# Designing a nanobody against a Gemmatimonas FHA domain-containing protein

The target is an FHA domain-containing protein from Gemmatimonas: MVEGHALRFSVPAEGTLQFLPGRLEIGAGLDAGREIRFVRVDGPNGIEVTFGRAEGELYRHIQLRDKTVSRSHARLQWRDQVWYLQNLSHTNPVVHNGVEMAGDAVQPLADGDSLEMGEVLFTFRSR

The starting nanobody, numbered sequentially like the target rather than by an antibody scheme: EVQLVESGGGVVQPGGSLRLSCVASRIDVSRRVMAWYRQTPGNQRDWLATIMRRGSTSYADSVKGRFTVSRDNAKNTVYLQMNSLRPEDTALYYCRDFFSNYWGQGTLVTVSS

In silico complex, binder last:
């Protein structure tokens, strides 16, 4: 279902995954009660993780199967020790701390922030 | 300013039931995403249940099937009906206005023989 459950990322030998600070606790939707942690995977545009109903690359994309989530809904980018949230959904914009994000707006995340993507709710924790 | 006041906690035997209430002032719970959490000493608050603006509900696996969140818009109150209580349900229970991050002071539930 939601592929952000990182229980089996670590390998006992070399190639151990490196987690970045921060996590999202899911408080509503099909995966309520689960949490998402972020693995450091460098890419051509730096470190980013996308969210949406569409399929995507392991560790670089979190698939949310809830029907109210857009195929491409949101992006988090890690830079300057901060996660930056960007809305990608025209039809059902991300709600950040109770405020619908305009267009392609970008906002930094802070500990305790609330996110809504369709009927899926998240609380961001910086640790 | 917003206030959330939880009540209905108490001491109950295993298998028993309690109904917690969260009375809100200065917000309209019918227009809010409201949630219940619980906390044991030395631990972070655990999410238990959410009721969305349109009335859909979500539950943590540990309480699914035993707890029910609901609200009475006329009384501006959110409820947590707790059935089949277990000793591990002993905790301080909090109500939360999810997006504004307002919390109540909590109500204590003790489940013991």
């Amino acid at each position: 279902m939601v592929e952000g459950h990182a229980l089996r990322f670590s390998v006992p030998a070399e190639g151990t995954l490196q987690f970045l600070p921060g996590r999202l606790e899911i408080g509503a939707g099909l995966d309520a009660g689960r949490e998402i942690r972020f693995v450091r995977v460098d890419g051509p545009n730096g470190i980013e993780v996308t969210f949406g109903r569409a399929e995507g690359e392991l560790y670089r994309h979190i698939q949310l199967r809830d029907k109210t989530v857009s195929r491409s809904h949101a992006r988090l980018q890690w830079r300057d020790q901060v996660w930056y949230l960007q809305n990608l959904s025209h039809t059902n914009p991300v709600v950040h701390n109770g405020v619908e994000m305009a267009g392609d707006a970008v906002q930094p995340l802070a500990d305790g922030d609330s996110l809504e993507m369709g009927e899926v709710l998240f609380t961001f924790r910086s640790r | 300013e917003v206030q959330l006041v939880e009540s209905g906690g108490g001491v109950v035997q295993p298998g028993g039931s309690l109904r917690l209430s969260c009375v809100a002032s200065r917000i309209d719970v019918s227009r809010r995403v409201m949630a219940w959490y619980r906390q044991t000493p030395g631990n972070q608050r655990d999410w238990l249940a959410t009721i969305m603006r349109r009335g859909s509900t979500s539950y943590a696996d540990s309480v699914k099937g035993r707890f029910t969140v609901s609200r009475d818009n006329a009384k501006n109150t959110v409820y947590l009906q707790m059935n089949s209580l277990r000793p591990e349900d002993t905790a301080l229970y909090y109500c939360r206005d999810f997006f504004s991050n307002y919390w109540g002071q909590g109500t204590l539930v003790t489940v013991s023989s």

However plausible they look, all structures and binding effects here are computed, not measured.

## The CDR1 and CDR3 loops

What happens when the binder's CDR1 takes the substitution R32N?

Result: The variant is predicted to bind worse, and the starting design remains the parent sequence. R32 has no persistent contact with the target, and the N32 variant cannot be placed reliably, so the contacts offer no explanation.

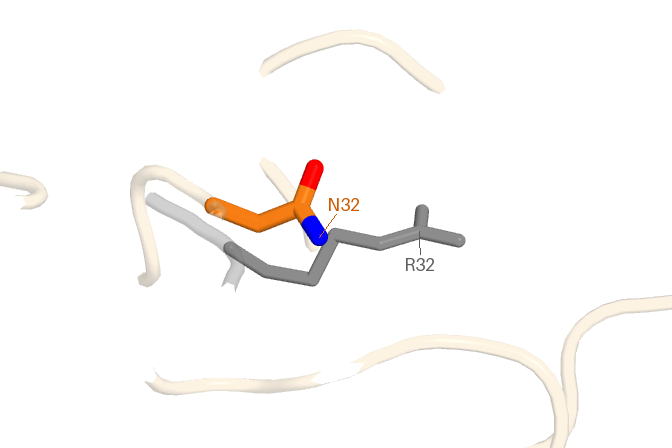
R32N in close-up, with the old side chain gray and the new one orange; target residues, blue in these views, are too distant to appear here. Dashes in these pictures mark polar contacts in a single prediction; some don't hold up in repeat predictions, and the text doesn't count them.

How does the binder respond to F99Y and N101D together in CDR3?

Result: The pair is predicted to boost binding greatly, and both substitutions enter the parent sequence. F99 lies against target N97, G98, S114, E116 and L121. Y99 rests against V95, G98 and E116, and its hydroxyl adds a hydrogen bond to E116. N101 has no lasting contact, whereas D101 forms a salt bridge with target R125.

The binder also repositions. Its Y37 gains a hydrogen bond to the target G27 backbone, and its W47 moves from G27 toward A28 and G29. Binder V33 loosens from target L121, and binder Q44 loses its hydrogen bond to target R23. Both new side chains complement target charges, but neither can claim the gain alone.

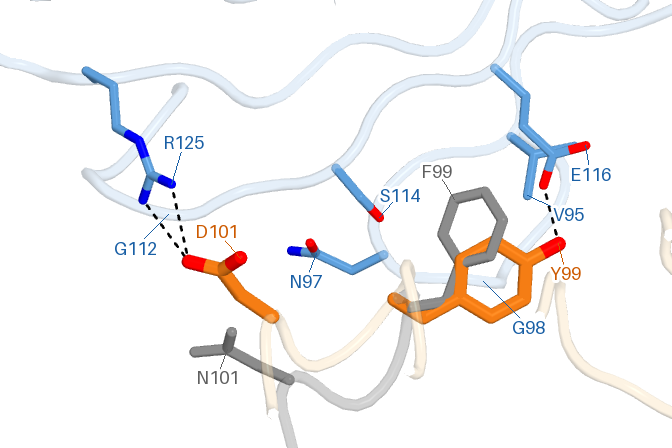
F99Y and N101D with target V95, N97, G98, G112, S114, E116 and R125.

## CDR2 and the neighboring CDR3

What do R54K and S56R do when combined in CDR2?

Result: Predicted binding is about the same, and the parent sequence stays. Binder R54 has a salt bridge with target E100 that K54 lacks. Meanwhile, R56 lies against target E119 and replaces the serine's hydrogen bond to it with a salt bridge. The changes may cancel, or each may matter little.

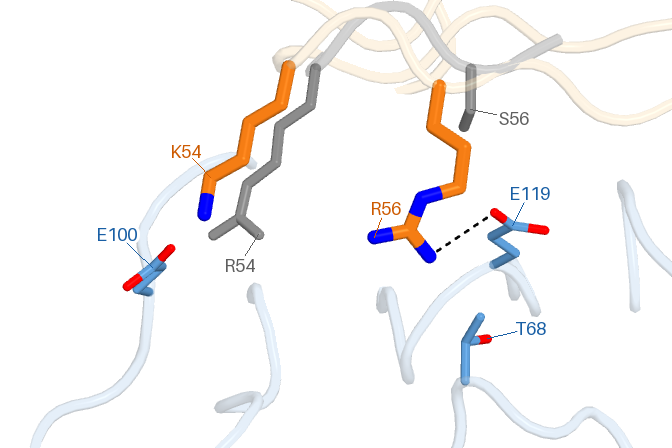
R54K and S56R with target T68, E100 and E119.

How does R53Y, also in CDR2, fare?

Result: It is computed to be strongly unfavorable and is dropped. In this parent sequence, R53 forms a salt bridge with target E100. Tyrosine removes the charge and adds a rigid ring, either of which could hurt, but the variant's placement is too uncertain to tell.

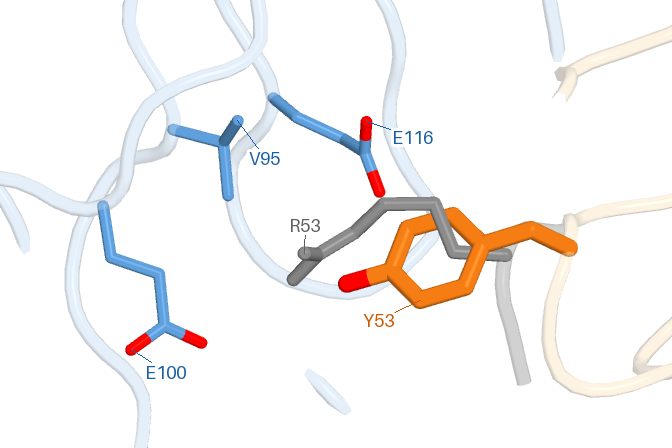
R53Y with target V95, E100 and E116.

What follows from Y99W in CDR3?

Result: This variant is predicted to bind far worse, so Y99 stays. The tyrosine fits against target V95, G98 and E116 and hydrogen-bonds to E116. Tryptophan is bulkier and holds its hydrogen-bond donor elsewhere, which may spoil the fit, although no reliable bound arrangement emerges to confirm this.

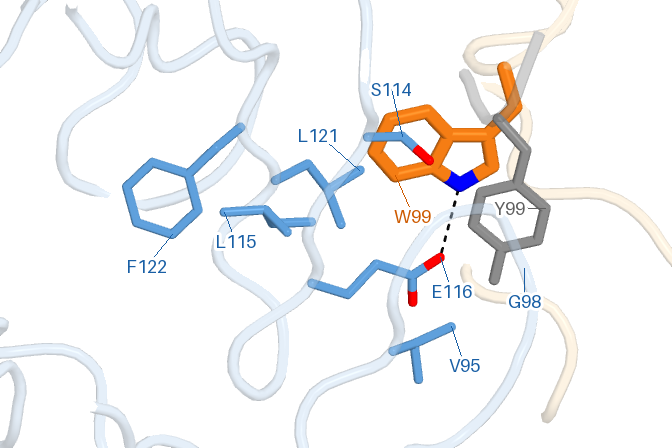
Y99W with target V95, G98, S114, L115, E116, L121 and F122.

What does R54K do by itself?

Result: It is computed to be roughly neutral and is not kept. The salt bridge to target E100 disappears again, this time with no new bridge at binder position 56. That contact therefore seems dispensable, at least while position 54 remains positive.

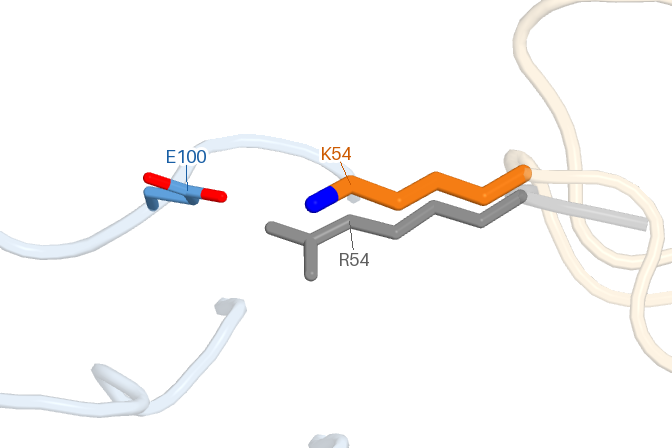
R54K with target E100.

## Position 33 in CDR1

What is the effect of V33I?

Result: The substitution is predicted to diminish binding sharply and is discarded. V33 only grazes target E116 and L121, while the longer I33 settles against L121. Binder W47 moves from target A28 and G29 to G27 and G33, and binder T50 replaces Y37 as the hydrogen-bond partner of the target G27 backbone. Nothing in these contacts clearly accounts for the loss.

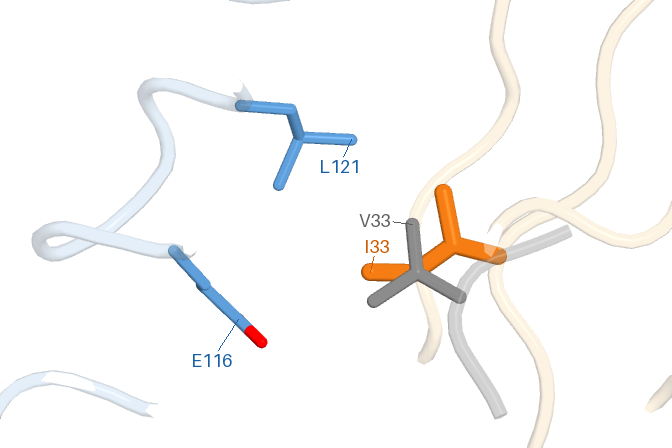
V33I with target E116 and L121.

And what about V33P at the same position?

Result: The proline variant is predicted to bind better and becomes the parent sequence. P33 also meets target L121, with the same rearrangement of binder W47, T50 and Y37. Since isoleucine makes these contacts too, they cannot explain the difference. Proline's compact ring or its restraint of the CDR1 backbone may be what helps.

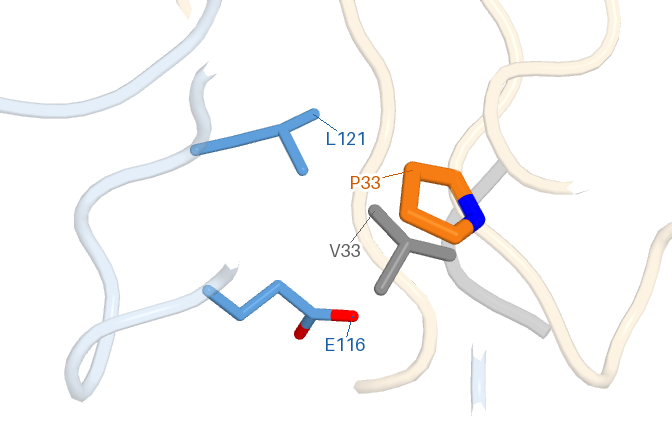
V33P with target E116 and L121.

## CDR2 beside target E119

How does the interface take S56D in CDR2?

Result: The change is computed to be unfavorable, and serine stays. S56 hydrogen-bonds to target E119, whereas D56 brings a negative charge close to that glutamate. Repulsion is the likely cause, consistent with the tolerance of arginine here earlier.

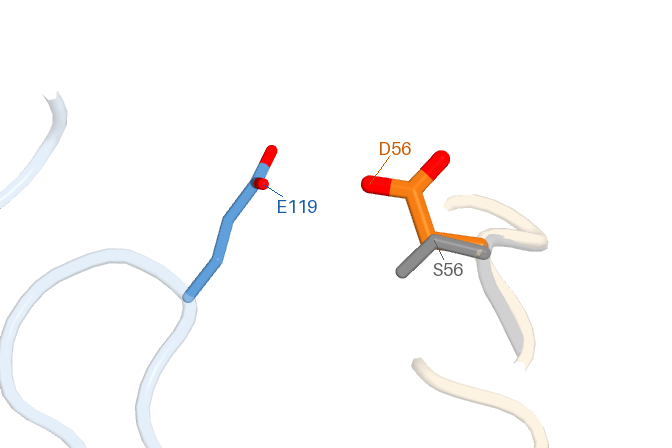
S56D with target E119.

What does T50R, at the start of CDR2, bring?

Result: Predicted binding hardly changes, so the parent sequence keeps T50. The threonine's hydrogen bond to the target G27 backbone gives way to arginine contact with A28 and a salt bridge with E119. The binder shifts: its Y37 bonds to G27, its W47 leaves G27 and G33 for A28 and G29, and its M52 loses A28. Gains and losses appear to balance.

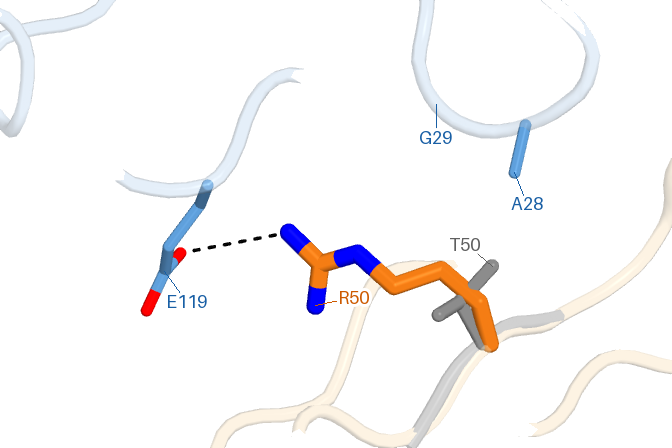
T50R with target A28, G29 and E119, the old binder superimposed on the new pose.

## Positions 98 and 99 in CDR3

What happens when F98A removes an aromatic ring from CDR3?

Result: The substitution is predicted to boost binding and joins the parent sequence. F98 leans against target L121, while A98 only brushes G112, S114 and L121. Less contact would not by itself explain a gain. Perhaps the ring crowds these target strands, and alanine lets neighboring binder residues sit more comfortably.

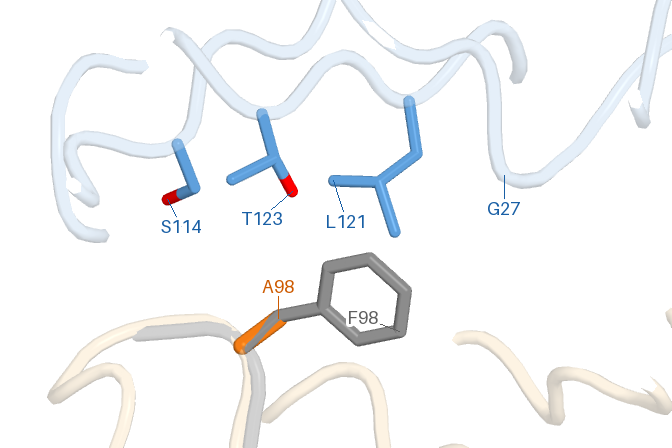
F98A with target G27, S114, L121 and T123.

Next door, how does Y99F compare with the parent sequence?

Result: It is predicted to bind worse and is not adopted. Both rings lie against target N97 and G98, but phenylalanine loses the contact and hydrogen bond with E116. Because only a hydroxyl is removed, this variant is good evidence that the hydroxyl contributes.

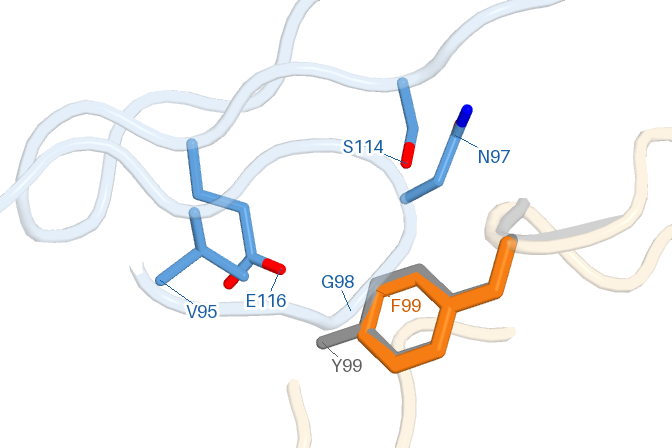
Y99F with target V95, N97, G98, S114 and E116.

## Across CDR2 and the adjoining loops

What does R54K do in a parent sequence that now carries P33 and A98?

Result: Its computed effect is again negligible, and R54 remains. Either side chain only skims target E119, and binder A98 gains contact with target L121 without evident benefit. Position 54 looks peripheral.

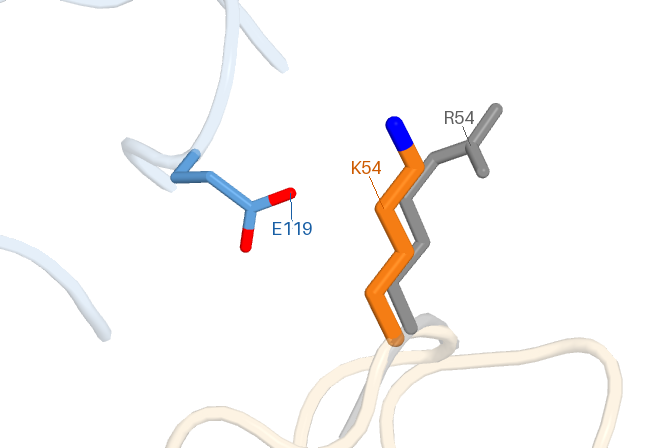
R54K with target E119.

How does S56A in CDR2 turn out?

Result: The variant is predicted to bind about as well as the parent sequence, which is retained. Alanine gives up the hydrogen bond to target E119 and makes only glancing contact. That bond seems to be worth little, so the earlier aspartate penalty probably comes from charge.

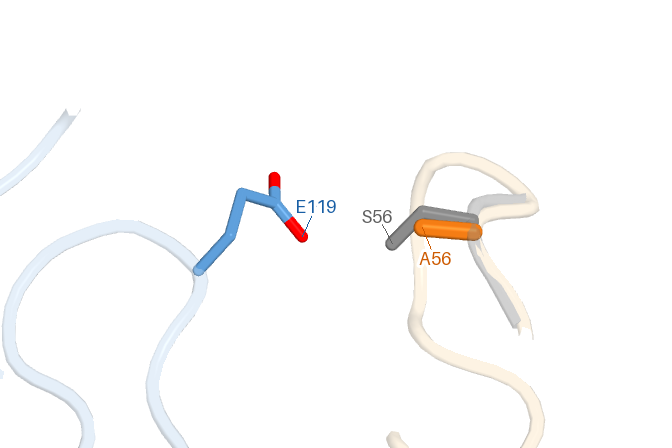
S56A with target E119.

What comes of pairing S58N in CDR2 with Y99G in CDR3?

Result: Together they are computed to be highly unfavorable, and neither is kept. N58 preserves the serine's contact with target A28 and hydrogen bond to the G29 backbone, and also reaches A32. G99 loses the hydrogen bond to target E116 and scarcely meets N97, G98 and S114, while binder P33 gains contact with E116. Losing the tyrosine is the likelier cause, though S58N is not tested alone.

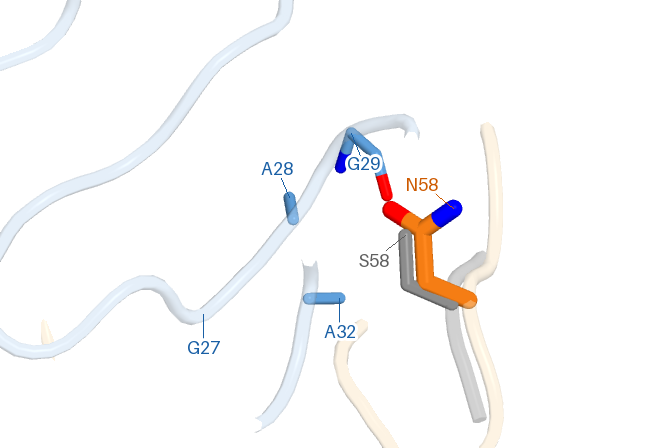
S58N with target G27, A28, G29 and A32.

How does the binder fare with R53A in CDR2 and Y99L in CDR3?

Result: The combination is predicted to diminish binding and is set aside. In this parent sequence, R53 forms its salt bridge with target E116, while A53 has no lasting contact. L99 still covers target N97 and G98 but, unlike tyrosine, does not engage E116. That glutamate loses both polar partners, and their shares of the cost cannot be separated.

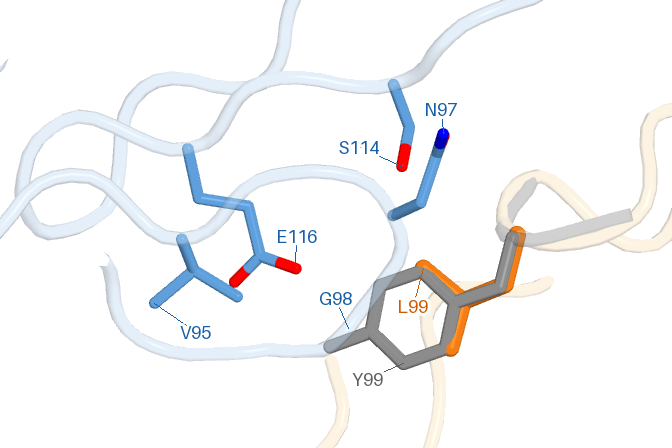
Y99L with target V95, N97, G98, S114 and E116.

What about R54Q with S58G, both in CDR2?

Result: Predicted binding is much worse, leaving the parent sequence unchanged. Q54 loses the arginine's faint contact with target E119. G58 gives up both target A28 and the hydrogen bond to the G29 backbone, and binder S56 also loses its bond to E119. The lost grip at position 58 is a plausible cause, but removing the charge at 54 could contribute too.

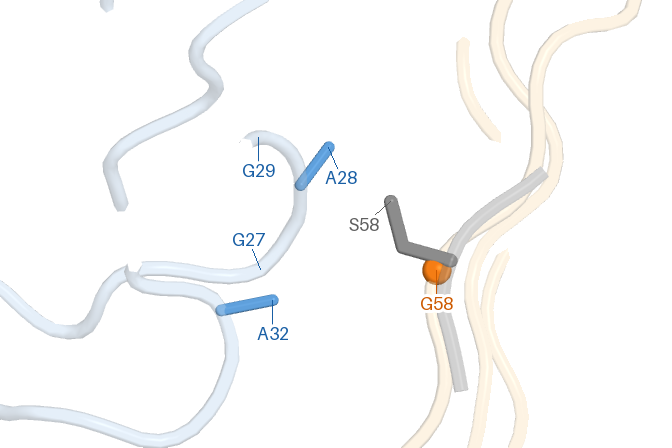
S58G with target G27, A28, G29 and A32.

What happens when P33S in CDR1 accompanies Y99F in CDR3?

Result: This variant is predicted to bind far worse and is not carried forward. S33 trades the proline's contact with target L121 for a hydrogen bond to E116. F99 touches target G98 and E116 but loses N97 and the tyrosine's hydrogen bond, while binder A98 gains contact with L121. The drop exceeds that of Y99F alone, suggesting that serine adds a cost despite its new bond.

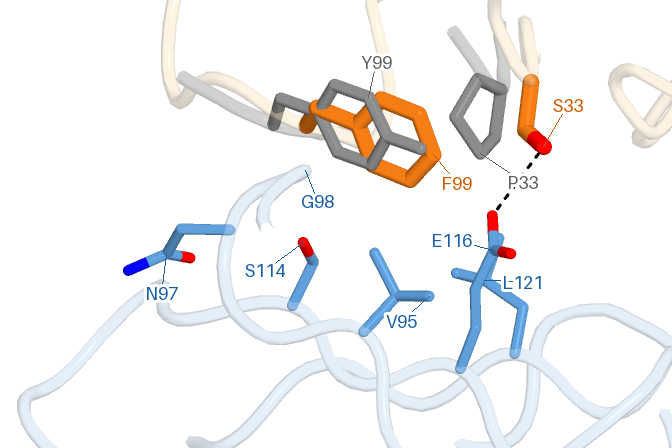
P33S and Y99F with target V95, N97, G98, S114, E116 and L121.

What does T50L do in CDR2?

Result: It is computed to be very unfavorable, so T50 stays. Leucine loses the hydrogen bond to the target G27 backbone and sets a nonpolar side chain against charged E119. The binder moves much as it does with T50R, with the same contact changes at its Y37, W47 and M52. Arginine may offset that disruption through its salt bridge, which leucine cannot make.

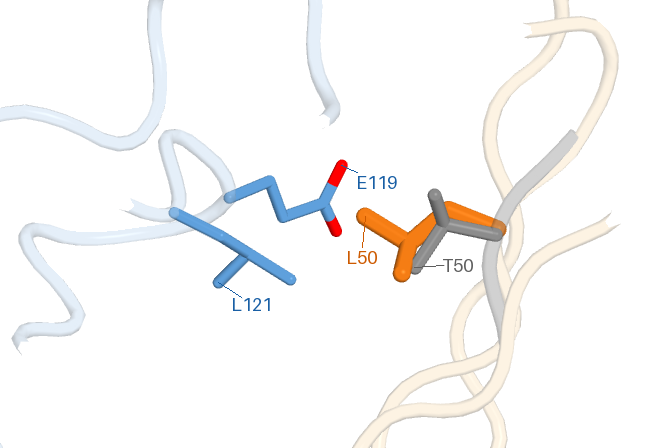
T50L with target E119 and L121, the old binder superimposed on the new pose.

## The whole interface

The best design carries V33P, F98A, F99Y and N101D. It is predicted to bind far better than the starting nanobody, and its interface is modelled with confidence.

Its sequence is: EVQLVESGGGVVQPGGSLRLSCVASRIDVSRRPMAWYRQTPGNQRDWLATIMRRGSTSYADSVKGRFTVSRDNAKNTVYLQMNSLRPEDTALYYCRDAYSDYWGQGTLVTVSS

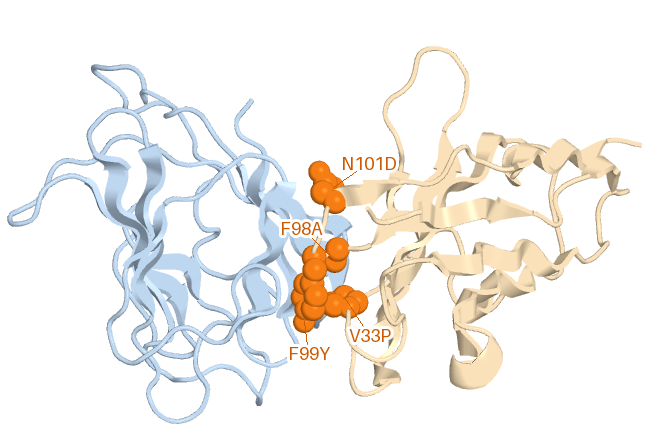
The whole final complex, with the target pale blue, the binder pale orange and the side chains that differ from the start as orange spheres.

Around target E116, the predictions favor tyrosine at binder position 99, with its ring against N97 and G98 and its hydroxyl bonded to the glutamate. Phenylalanine and tryptophan both do worse. Binder R53 supplies a salt bridge to E116 and is best left in place. Beside target L121, compact residues are favored: proline at 33 over valine or isoleucine, and alanine at 98 over phenylalanine.

Along target G27 to G33, the modelled interface relies on binder W47 for surface contact and on the small hydroxyl residues T50 and S58 for bonds to the backbone. Binder M52 spans target A28, E116, E119 and L121. At the CDR3 edge, binder R96 hydrogen-bonds to target T123, and binder D101 pairs with target R125 despite nearby target D111. The separate contributions of W47, M52, R96 and D101 are untested.

Binder position 54 accepts arginine or lysine, and position 56 tolerates serine, alanine or arginine. The predictions argue against an acidic residue at 56 facing target E119, leucine at 50, tyrosine at 53 and asparagine at 32. Overall, they favor compact side chains over the target's L121, with polar or positive groups facing its glutamates.